Biochemist: The surface we are covering is mostly β-strand, bordered by loops, and mixes hydrophobic with charged side chains. It belongs to oxidized purine nucleoside triphosphate hydrolase from Negativicoccus succinicivorans.

The target sequence is: MKPTTLVFVRRDDGAVLLGKKRRGFGVDKWNGFGGKVRSGESLRQAAVRELQEEAGLIAQPEHLVLTGHLQFRFEDHPELNHPATIYIADLYEGLPKPTEEMEPKWFYPNAVPYEEMWSGDHLWLPQLLAGHAIKGMILFAEDQEEIIAFELREVERESLRDDMG

The starting minibinder, 67 residues long, is: MSERAKLVFIFEFPDKETGGTIYRLFASRGARTLREFLEELKKVYEKHKDIFSEEVRKRIEELLKLL

Co-folded model of the target and the binder:
């Protein structure tokens, strides 16, 4: 499985930045910003690179808040299986801008469009936005929509590990 | 009848070490009886056992003893 990163940007008033994917895997869904880690790149380096590439925001790797480890698996599509390391970015520079990959938009927590996100995001994203650290897995059916199984748990943040320990 | 009822189990365990809440869901795909549900759960579990925590594995294995 190839490691991936995912960043949710949080504004001072509690809004979260999501991007509507314009192409590729997950097109037309709202998500955080991220992708596969490149050869020679740390998890945090990948996270800040993807945030800049997809939304135009600049953040420092050491300022990201490690908040989750999720395993995504897909029945009959093992090539889509991937671990995701999830960060919150609440210290960054710039204003979000559209890119070829993503159309960014701010959402207050009560307006997050879960029905236009990967199914299952409503099971974990609210907890991350509330400041809880989450570990778990989601197993999707072969249609990539129905959830066959999931396990999600709140963990102590210091029990999570990435490039910086 | 375009919709069929699905048997869905949600397992919730408090995690005593961290104080966190553990959330579990298994959505059966077409099961109408407990036996059909357990047979489906067994197939998913055997194929994907490694992604479940030890606590969840113990609970699933207890349930599968009902077969």
């Amino acid at each position: 499985m190839k490691p991936t990163t995912l960043v949710f940007v949080r504004r001072d008033d509690g809004a979260v930045l999501l991007g509507k994917k314009r192409r590729g895997f997950g097109v037309d869904k709202w998500n955080g910003f991220g992708g596969k880690v490149r050869s020679g790149e740390s998890l945090r380096q990948a996270a800040v690179r993807e945030l800049q590439e997809e939304a135009g925001l600049i953040a420092q790797p050491e300022h990201l808040v490690l908040t989750g480890h999720l395993q995504f698996r897909f029945e009959d599509h093992p090539e889509l299986n991937h671990p995701a390391t999830i960060y919150i970015a609440d210290l960054y520079e710039g204003l979000p801008k559209p890119t070829e990959e993503m159309e960014p938009k701010w959402f207050y927590p009560n307006a997050v469009p879960y029905e236009e996100m990967w199914s299952g995001d409503h099971l974990w994203l609210p907890q991350l936005l509330a400041g809880h650290a989450i570990k778990g897995m989601i197993l999707f059916a072969e249609d990539q929509e129905e959830i066959i199984a999931f396990e999600l748990r709140e963990v102590e943040r210091e029990s999570l590990r990435d490039d910086m320990g | 009848m375009s919709e069929r009822a699905k048997l869905v189990f949600i397992f919730e365990f408090p995690d005593k070490e961290t104080g966190g809440t553990i959330y579990r869901l298994f959505a059966s795909r077409g099961a109408r009886t407990l036996r059909e549900f357990l047979e489906e759960l067994k197939k998913v579990y055997e194929k994907h056992k490694d992604i479940f925590s030890e606590e969840v594995r113990k609970r699933i294995e207890e349930l599968l003893k009902l077969l």

Structural biologist: Every structure and binding outcome here is a computed prediction, not a measurement. The starting design, our first baseline, cannot be placed reliably on the target.

Biochemist: Is the I22F/Y23R/H48L mutant predicted to bind more strongly?

Structural biologist: No, it is predicted to bind more weakly. The binder's second strand gains a ring at position 22 and trades one for a positive charge at 23, while its first helix loses a polar histidine. Neither design docks convincingly, so contacts cannot explain the decline.

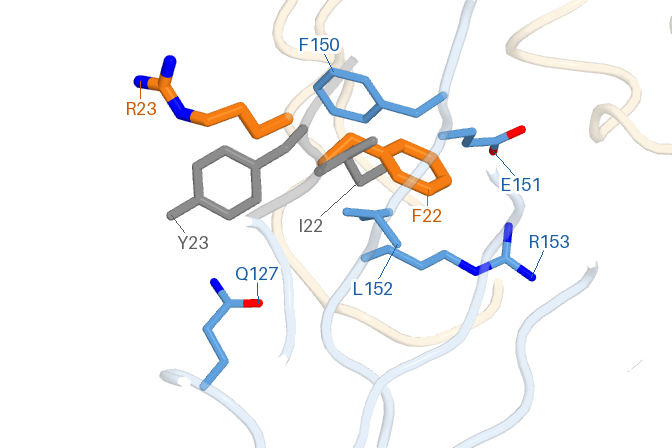
Binder mutations Y23R and I22F near target Phe150, Glu151, Leu152 and Arg153, with old side chains gray, new ones orange and target residues blue. Here and below, any dashes link polar atoms that lie close in one sampled model; only those that persist from model to model count as bonds in the text.

Biochemist: How does G20K/R24H/R29K affect the bound state?

Structural biologist: Its predicted stability is about the same. In this mutant, binder Lys20 forms salt bridges with target Glu154 and Glu156, binder His24 rests against target Glu151, and binder Lys29 grazes target Ala141. Those plausible contacts bring no overall gain, so the baseline stays.

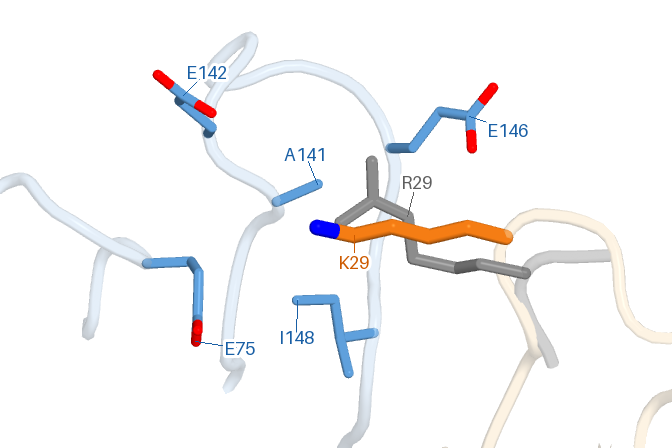
Binder mutation R29K with target Ala141, Glu142 and Glu146.

Biochemist: Does the binder do better with H48N?

Structural biologist: No, it is modelled as about the same. Asparagine is a smaller polar residue for the first helix, but the binder's placement remains uncertain.

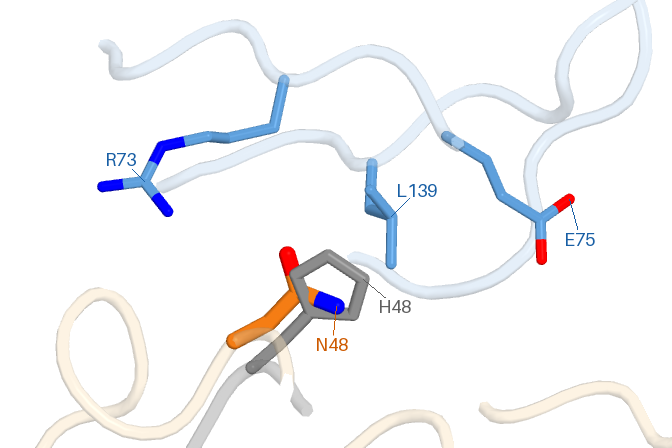
Binder mutation H48N with target Arg73, Glu75 and Leu139.

Biochemist: Will L25M/F52Y/S53T let it engage more strongly?

Structural biologist: No, weaker engagement is expected. The second strand gets a more flexible side chain, and the loop between the helices gains a hydroxyl and a methyl group. Without a dependable complex, I cannot say which matters.

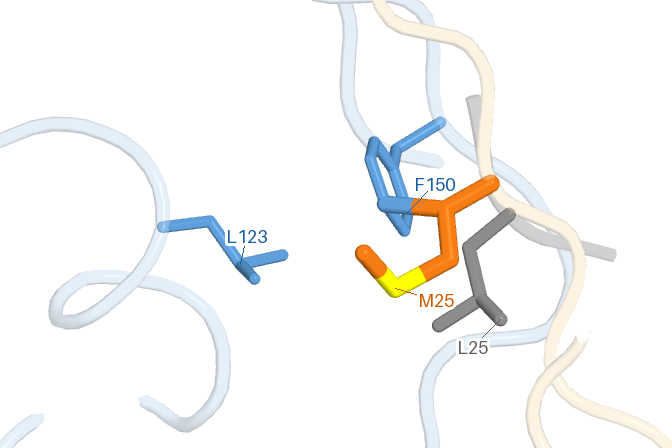
Binder mutation L25M with target Leu123 and Phe150.

Biochemist: Is K6Y predicted to strengthen binding?

Structural biologist: No, the prediction is comparable. Replacing this binder loop's positive charge with an aromatic ring leaves the docking unresolved.

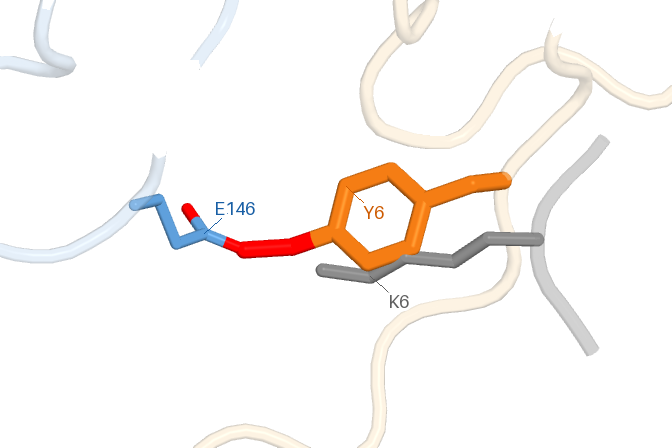
Binder mutation K6Y with target Glu146.

Biochemist: What does T18K/F26Y/S53R do to the bound state?

Structural biologist: It is predicted to destabilise it. Two binder loops gain long, positive side chains, and a second-strand ring gains a hydroxyl. There are no trustworthy contacts to interpret.

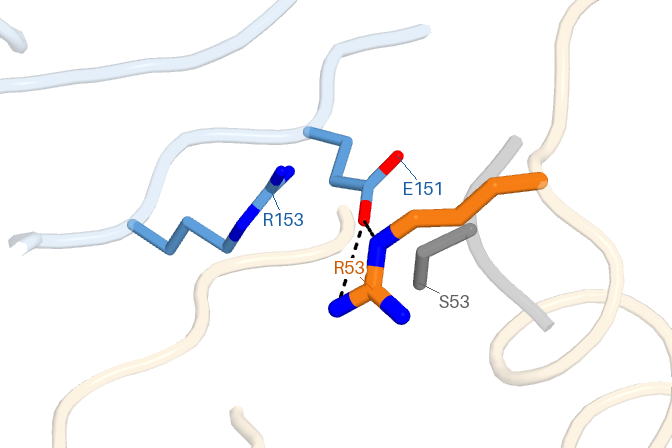
Binder mutation S53R with target Glu151 and Arg153.

Biochemist: Is binding better with A27V?

Structural biologist: No, it is computed to be much the same. Val27, on the binder's second strand, makes a backbone hydrogen bond with target Ile148. That bond needs no particular contribution from valine's side chain, and the mutation is not kept.

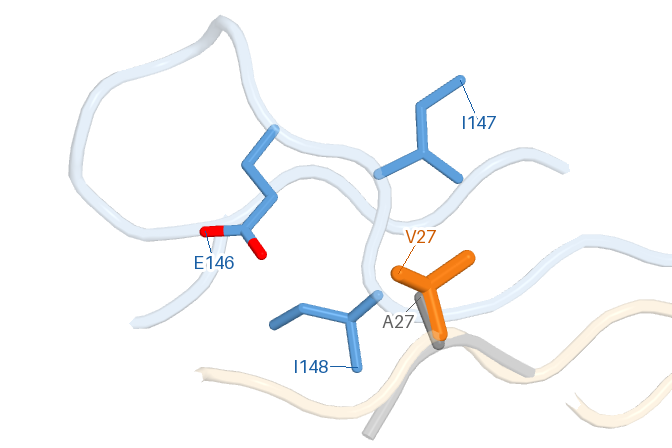
Binder mutation A27V with target Glu146, Ile147 and Ile148.

Biochemist: Will Y23F/L25K/F52Y engage the target more strongly?

Structural biologist: No, less strongly, by prediction. The second strand loses a hydroxyl and swaps a hydrophobic residue for a charged one, while loop position 52 gains a hydroxyl. No clear binding arrangement emerges to explain this. The starting design remains the baseline.

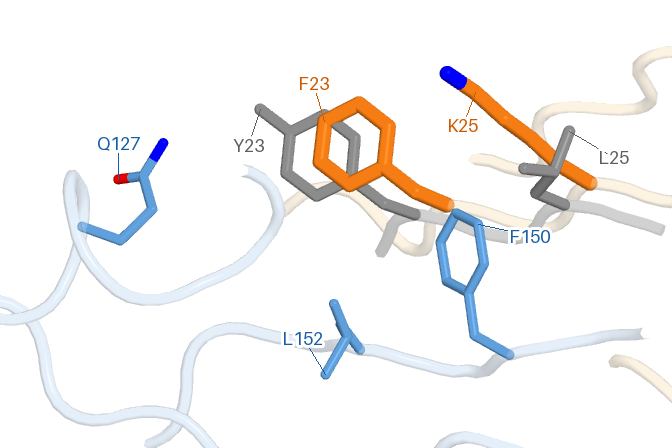
Binder mutations Y23F and L25K with target Gln127, Phe150 and Leu152.

Biochemist: Is K6N/R24L/V56L predicted to bind more strongly?

Structural biologist: Yes, predicted binding is far stronger, and this becomes the baseline. The binder now has a defined position, its second strand paired with the target strand carrying Ile148, Phe150 and Leu152. Binder Leu24 brushes target Phe150, Leu56 in the binder's second helix lies against target Glu151, and binder loop residue Asn6 has no consistent partner.

Removing two positive charges and adding hydrophobic bulk may help the binder present its strand. But these modest direct contacts hardly explain so large a gain, and no single mutation can take the credit.

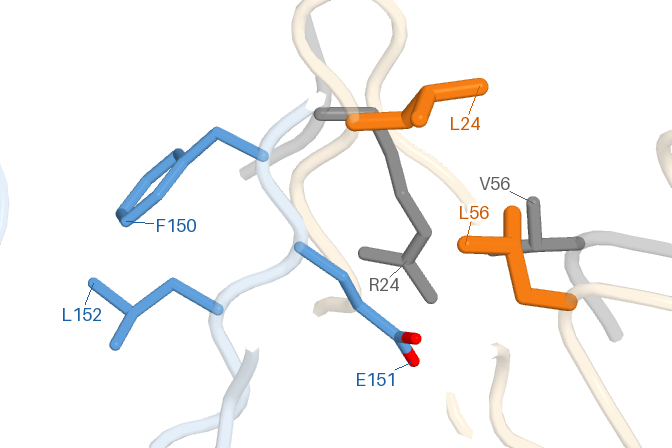
Binder mutations R24L and V56L with target Phe150, Glu151 and Leu152.

Biochemist: How would you characterise the impact of A27P on that bound state?

Structural biologist: The modelled complex is greatly destabilised. Binder Ala27 shares a backbone hydrogen bond with target Ile148. Proline touches target Ile147 and Ile148 but loses that bond, and the salt bridge from binder Arg29 to target Glu142 also goes. Proline lacks the amide hydrogen that alanine and valine both offer, which probably disrupts strand pairing.

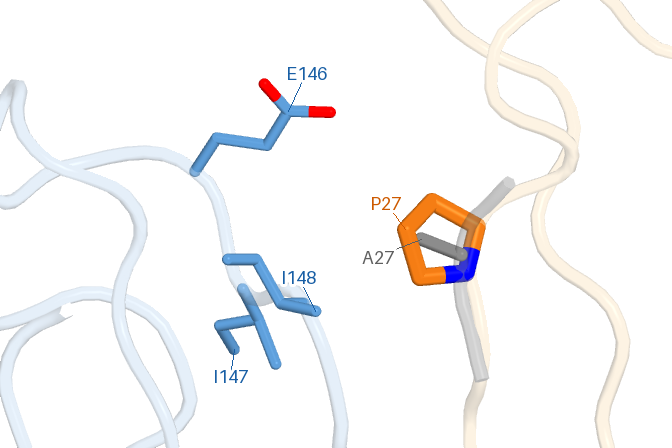
Binder mutation A27P with target Glu146, Ile147 and Ile148.

Biochemist: Does it bind better with L25F?

Structural biologist: No, it is predicted to be far worse. Binder Leu25 sits against target Phe150, their backbones hydrogen-bonded. Phenylalanine keeps both interactions and also reaches target Ile147, Ile148 and Ala149. However, binder Glu17 loses its salt bridge to target Arg153, and binder Phe52 leaves target Ala149. The larger ring may gain local contact by shifting the rest of the interface.

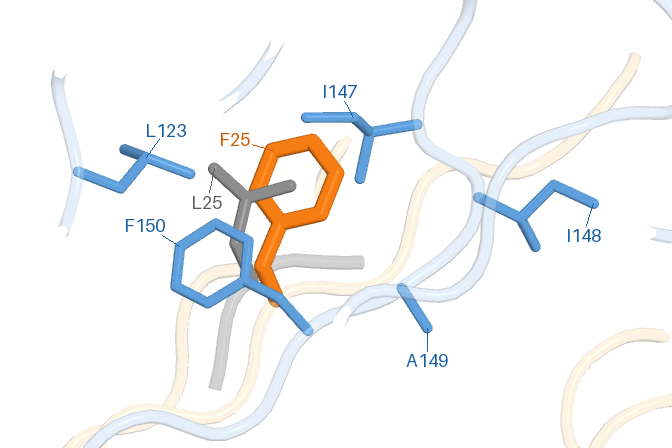
Binder mutation L25F with target Ile147, Ile148, Ala149 and Phe150.

Biochemist: Will E17W/I22F/D50Q strengthen engagement?

Structural biologist: No, it is expected to be far weaker. In the baseline, binder loop residue Glu17 and helix residue Asp50 form salt bridges with target Arg153 and Arg73, respectively, while binder Ile22 lies against target Glu151 and Arg153. The mutant no longer docks reliably. Losing both acids is a plausible cause, though the added aromatic bulk could contribute.

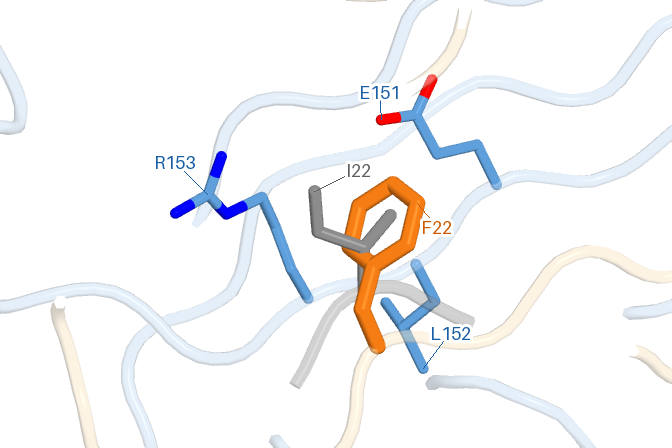
Binder mutation I22F with target Glu151, Leu152 and Arg153.

Biochemist: Is F52L predicted to bind more tightly?

Structural biologist: No, predicted binding is much weaker. From the loop between the binder's helices, Phe52 covers target Met137 and Ala149. Leucine meets target Glu151 instead, and a new hydrogen bond from binder Thr18 to the backbone of target Glu154 does not compensate. This hydrophobic patch seems to need the ring's reach and shape.

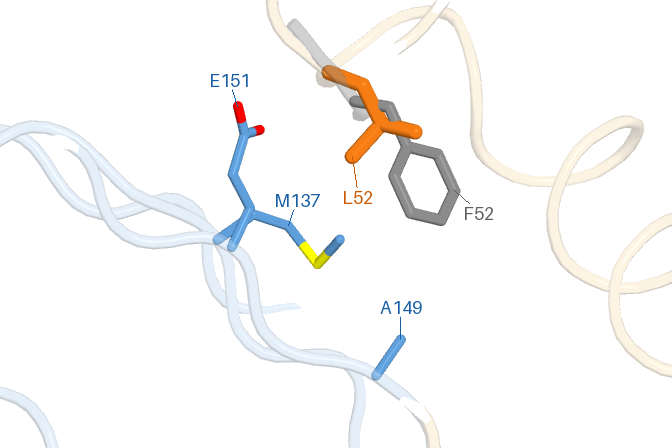
Binder mutation F52L with target Met137, Ala149 and Glu151.

Biochemist: How does the bound state respond to S53N?

Structural biologist: It is strongly destabilised in the prediction. Binder loop residue Ser53 hydrogen-bonds to target Glu151 through both backbone and side chain, whereas asparagine retains only the side-chain bond. Binder His48 and Phe52 also part from target Arg73 and Ala149, respectively. Serine's small size probably lets the loop sit close enough for both bonds.

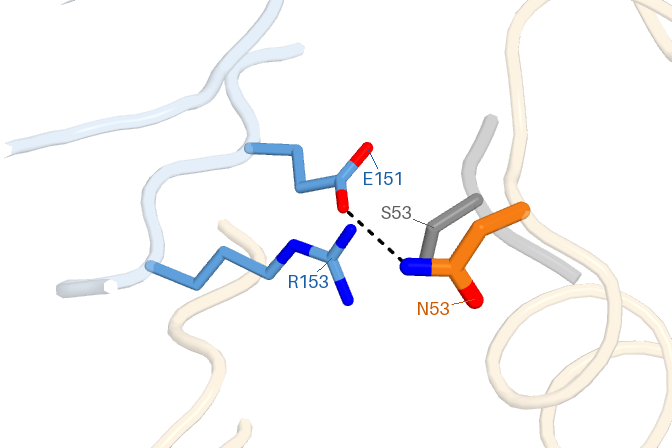
Binder mutation S53N with target Glu151 and Arg153.

Biochemist: Does N6L/V44M/D50Q bind better?

Structural biologist: No, it is modelled as far worse. Binder position 6 has no lasting contact either way. In the first helix, position 44 moves from target Ile148 to Ala149, and position 50 loses its salt bridge with target Arg73. Binder Ile22 and His48 lose contacts too. Both mutants containing D50Q fare badly, suggesting the charge matters, but neither isolates it.

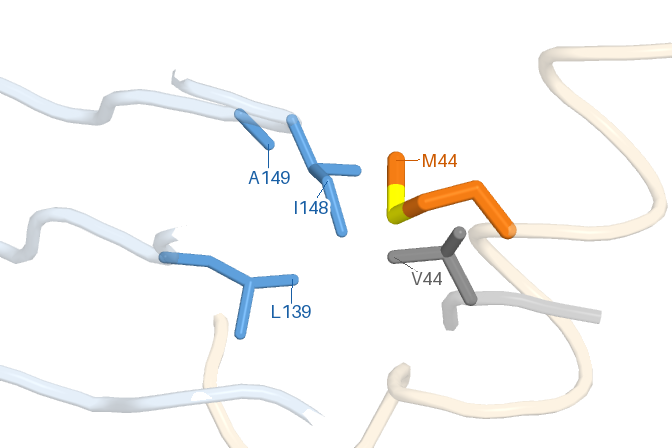
Binder mutation V44M with target Leu139, Ile148 and Ala149.

Biochemist: Will Y23V/R29V/I51F let the binder engage more strongly?

Structural biologist: No, far weaker engagement is predicted. In the baseline, binder Tyr23 lies against target Leu152 and pairs with its backbone, binder Arg29 bridges to target Glu142 and Glu146, and binder Ile51 contacts target Gln71, Arg73 and Met137. The mutant has no dependable placement. Reduced strand packing, lost charge pairing or crowding at the helix could each be responsible.

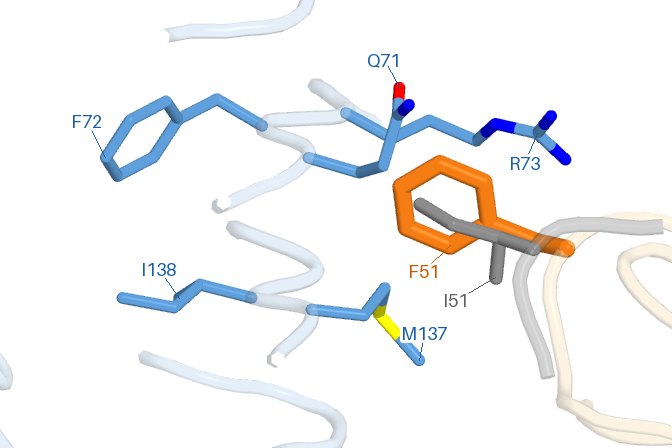
Binder mutation I51F with target Gln71, Arg73 and Met137.

Biochemist: Is D15Q predicted to bind more strongly?

Structural biologist: No, it is predicted to bind far more weakly. Asp15, on the binder's first strand, forms a salt bridge with target Arg153. Glutamine still touches that arginine and hydrogen-bonds to the backbone of target Glu154, but it is uncharged. Binder Glu17 also loses its bridge to the arginine, and binder Phe52 leaves target Ala149. The two acids apparently work together to position the binder.

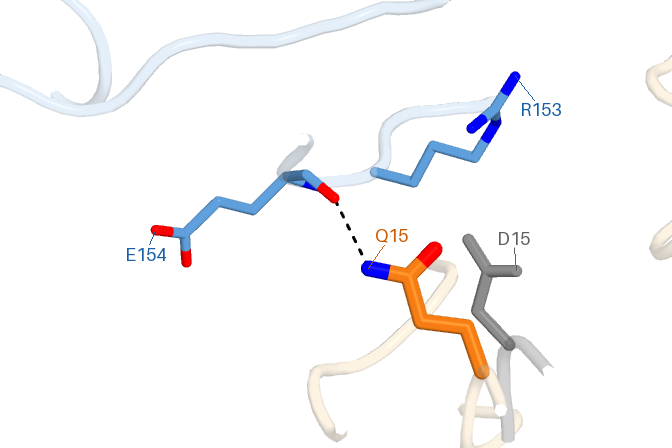
Binder mutation D15Q with target Arg153 and Glu154.

Biochemist: What is the impact of I51A on the bound state?

Structural biologist: The predicted bound state is stabilised, and this mutant becomes the baseline. Ile51, in the binder's first helix, contacts target Gln71, Arg73 and Met137. Alanine keeps only the latter two, and binder His48 loses its contact with target Arg73. The contacts alone do not explain the gain, though a smaller side chain may let the helix settle more comfortably.

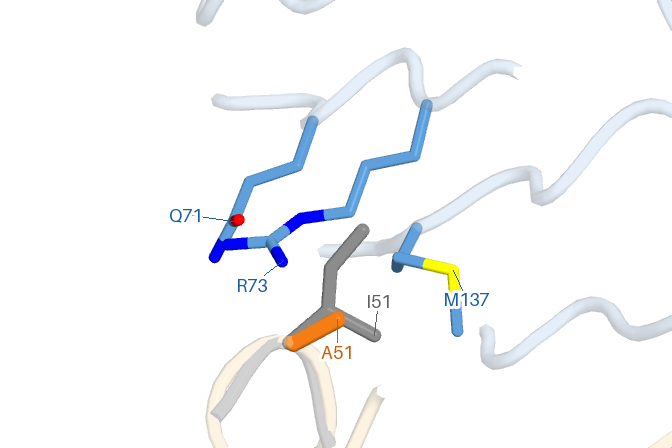
Binder mutation I51A with target Gln71, Arg73 and Met137.

Biochemist: Which design comes out best overall?

Structural biologist: The one carrying K6N/R24L/I51A/V56L. It is predicted to bind far better than the start, with a confidently modelled interface in which binder Asn6 now hydrogen-bonds to target Glu146.

Its sequence is: MSERANLVFIFEFPDKETGGTIYLLFASRGARTLREFLEELKKVYEKHKDAFSEELRKRIEELLKLL

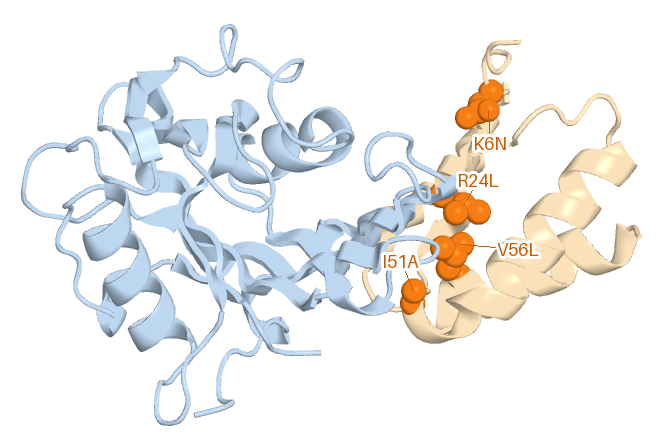
The whole final complex, with the target pale blue, the binder pale orange and side chains that differ from the start as orange spheres.

Biochemist: So what does this target want from a binder?

Structural biologist: The predictions favor a paired strand, with the backbones of binder Tyr23, Leu25 and Ala27 bonded to target Leu152, Phe150 and Ile148, respectively. That arrangement appears when binder Asn6, Leu24 and Leu56 arrive together.

Beside the strand, they favor closely fitted side chains: phenylalanine at binder position 52 over target Met137 and Ala149, a small alanine at binder position 51, and serine at 53 holding target Glu151. Around these lie complementary charges. Binder Asp15 and Glu17 meet target Arg153, binder Asp50 meets target Arg73, binder Arg29 meets target Glu142 and Glu146, and binder Lys47 meets target Glu75 and Asp76. Among those charges, only Asp15 has the support of a single mutation.

The predictions argue against proline at binder position 27, phenylalanine at 25, leucine at 52, asparagine at 53 and neutralising the acid at 15. They favor preserving the strand pairing and its surrounding fit over adding bulk for extra contact.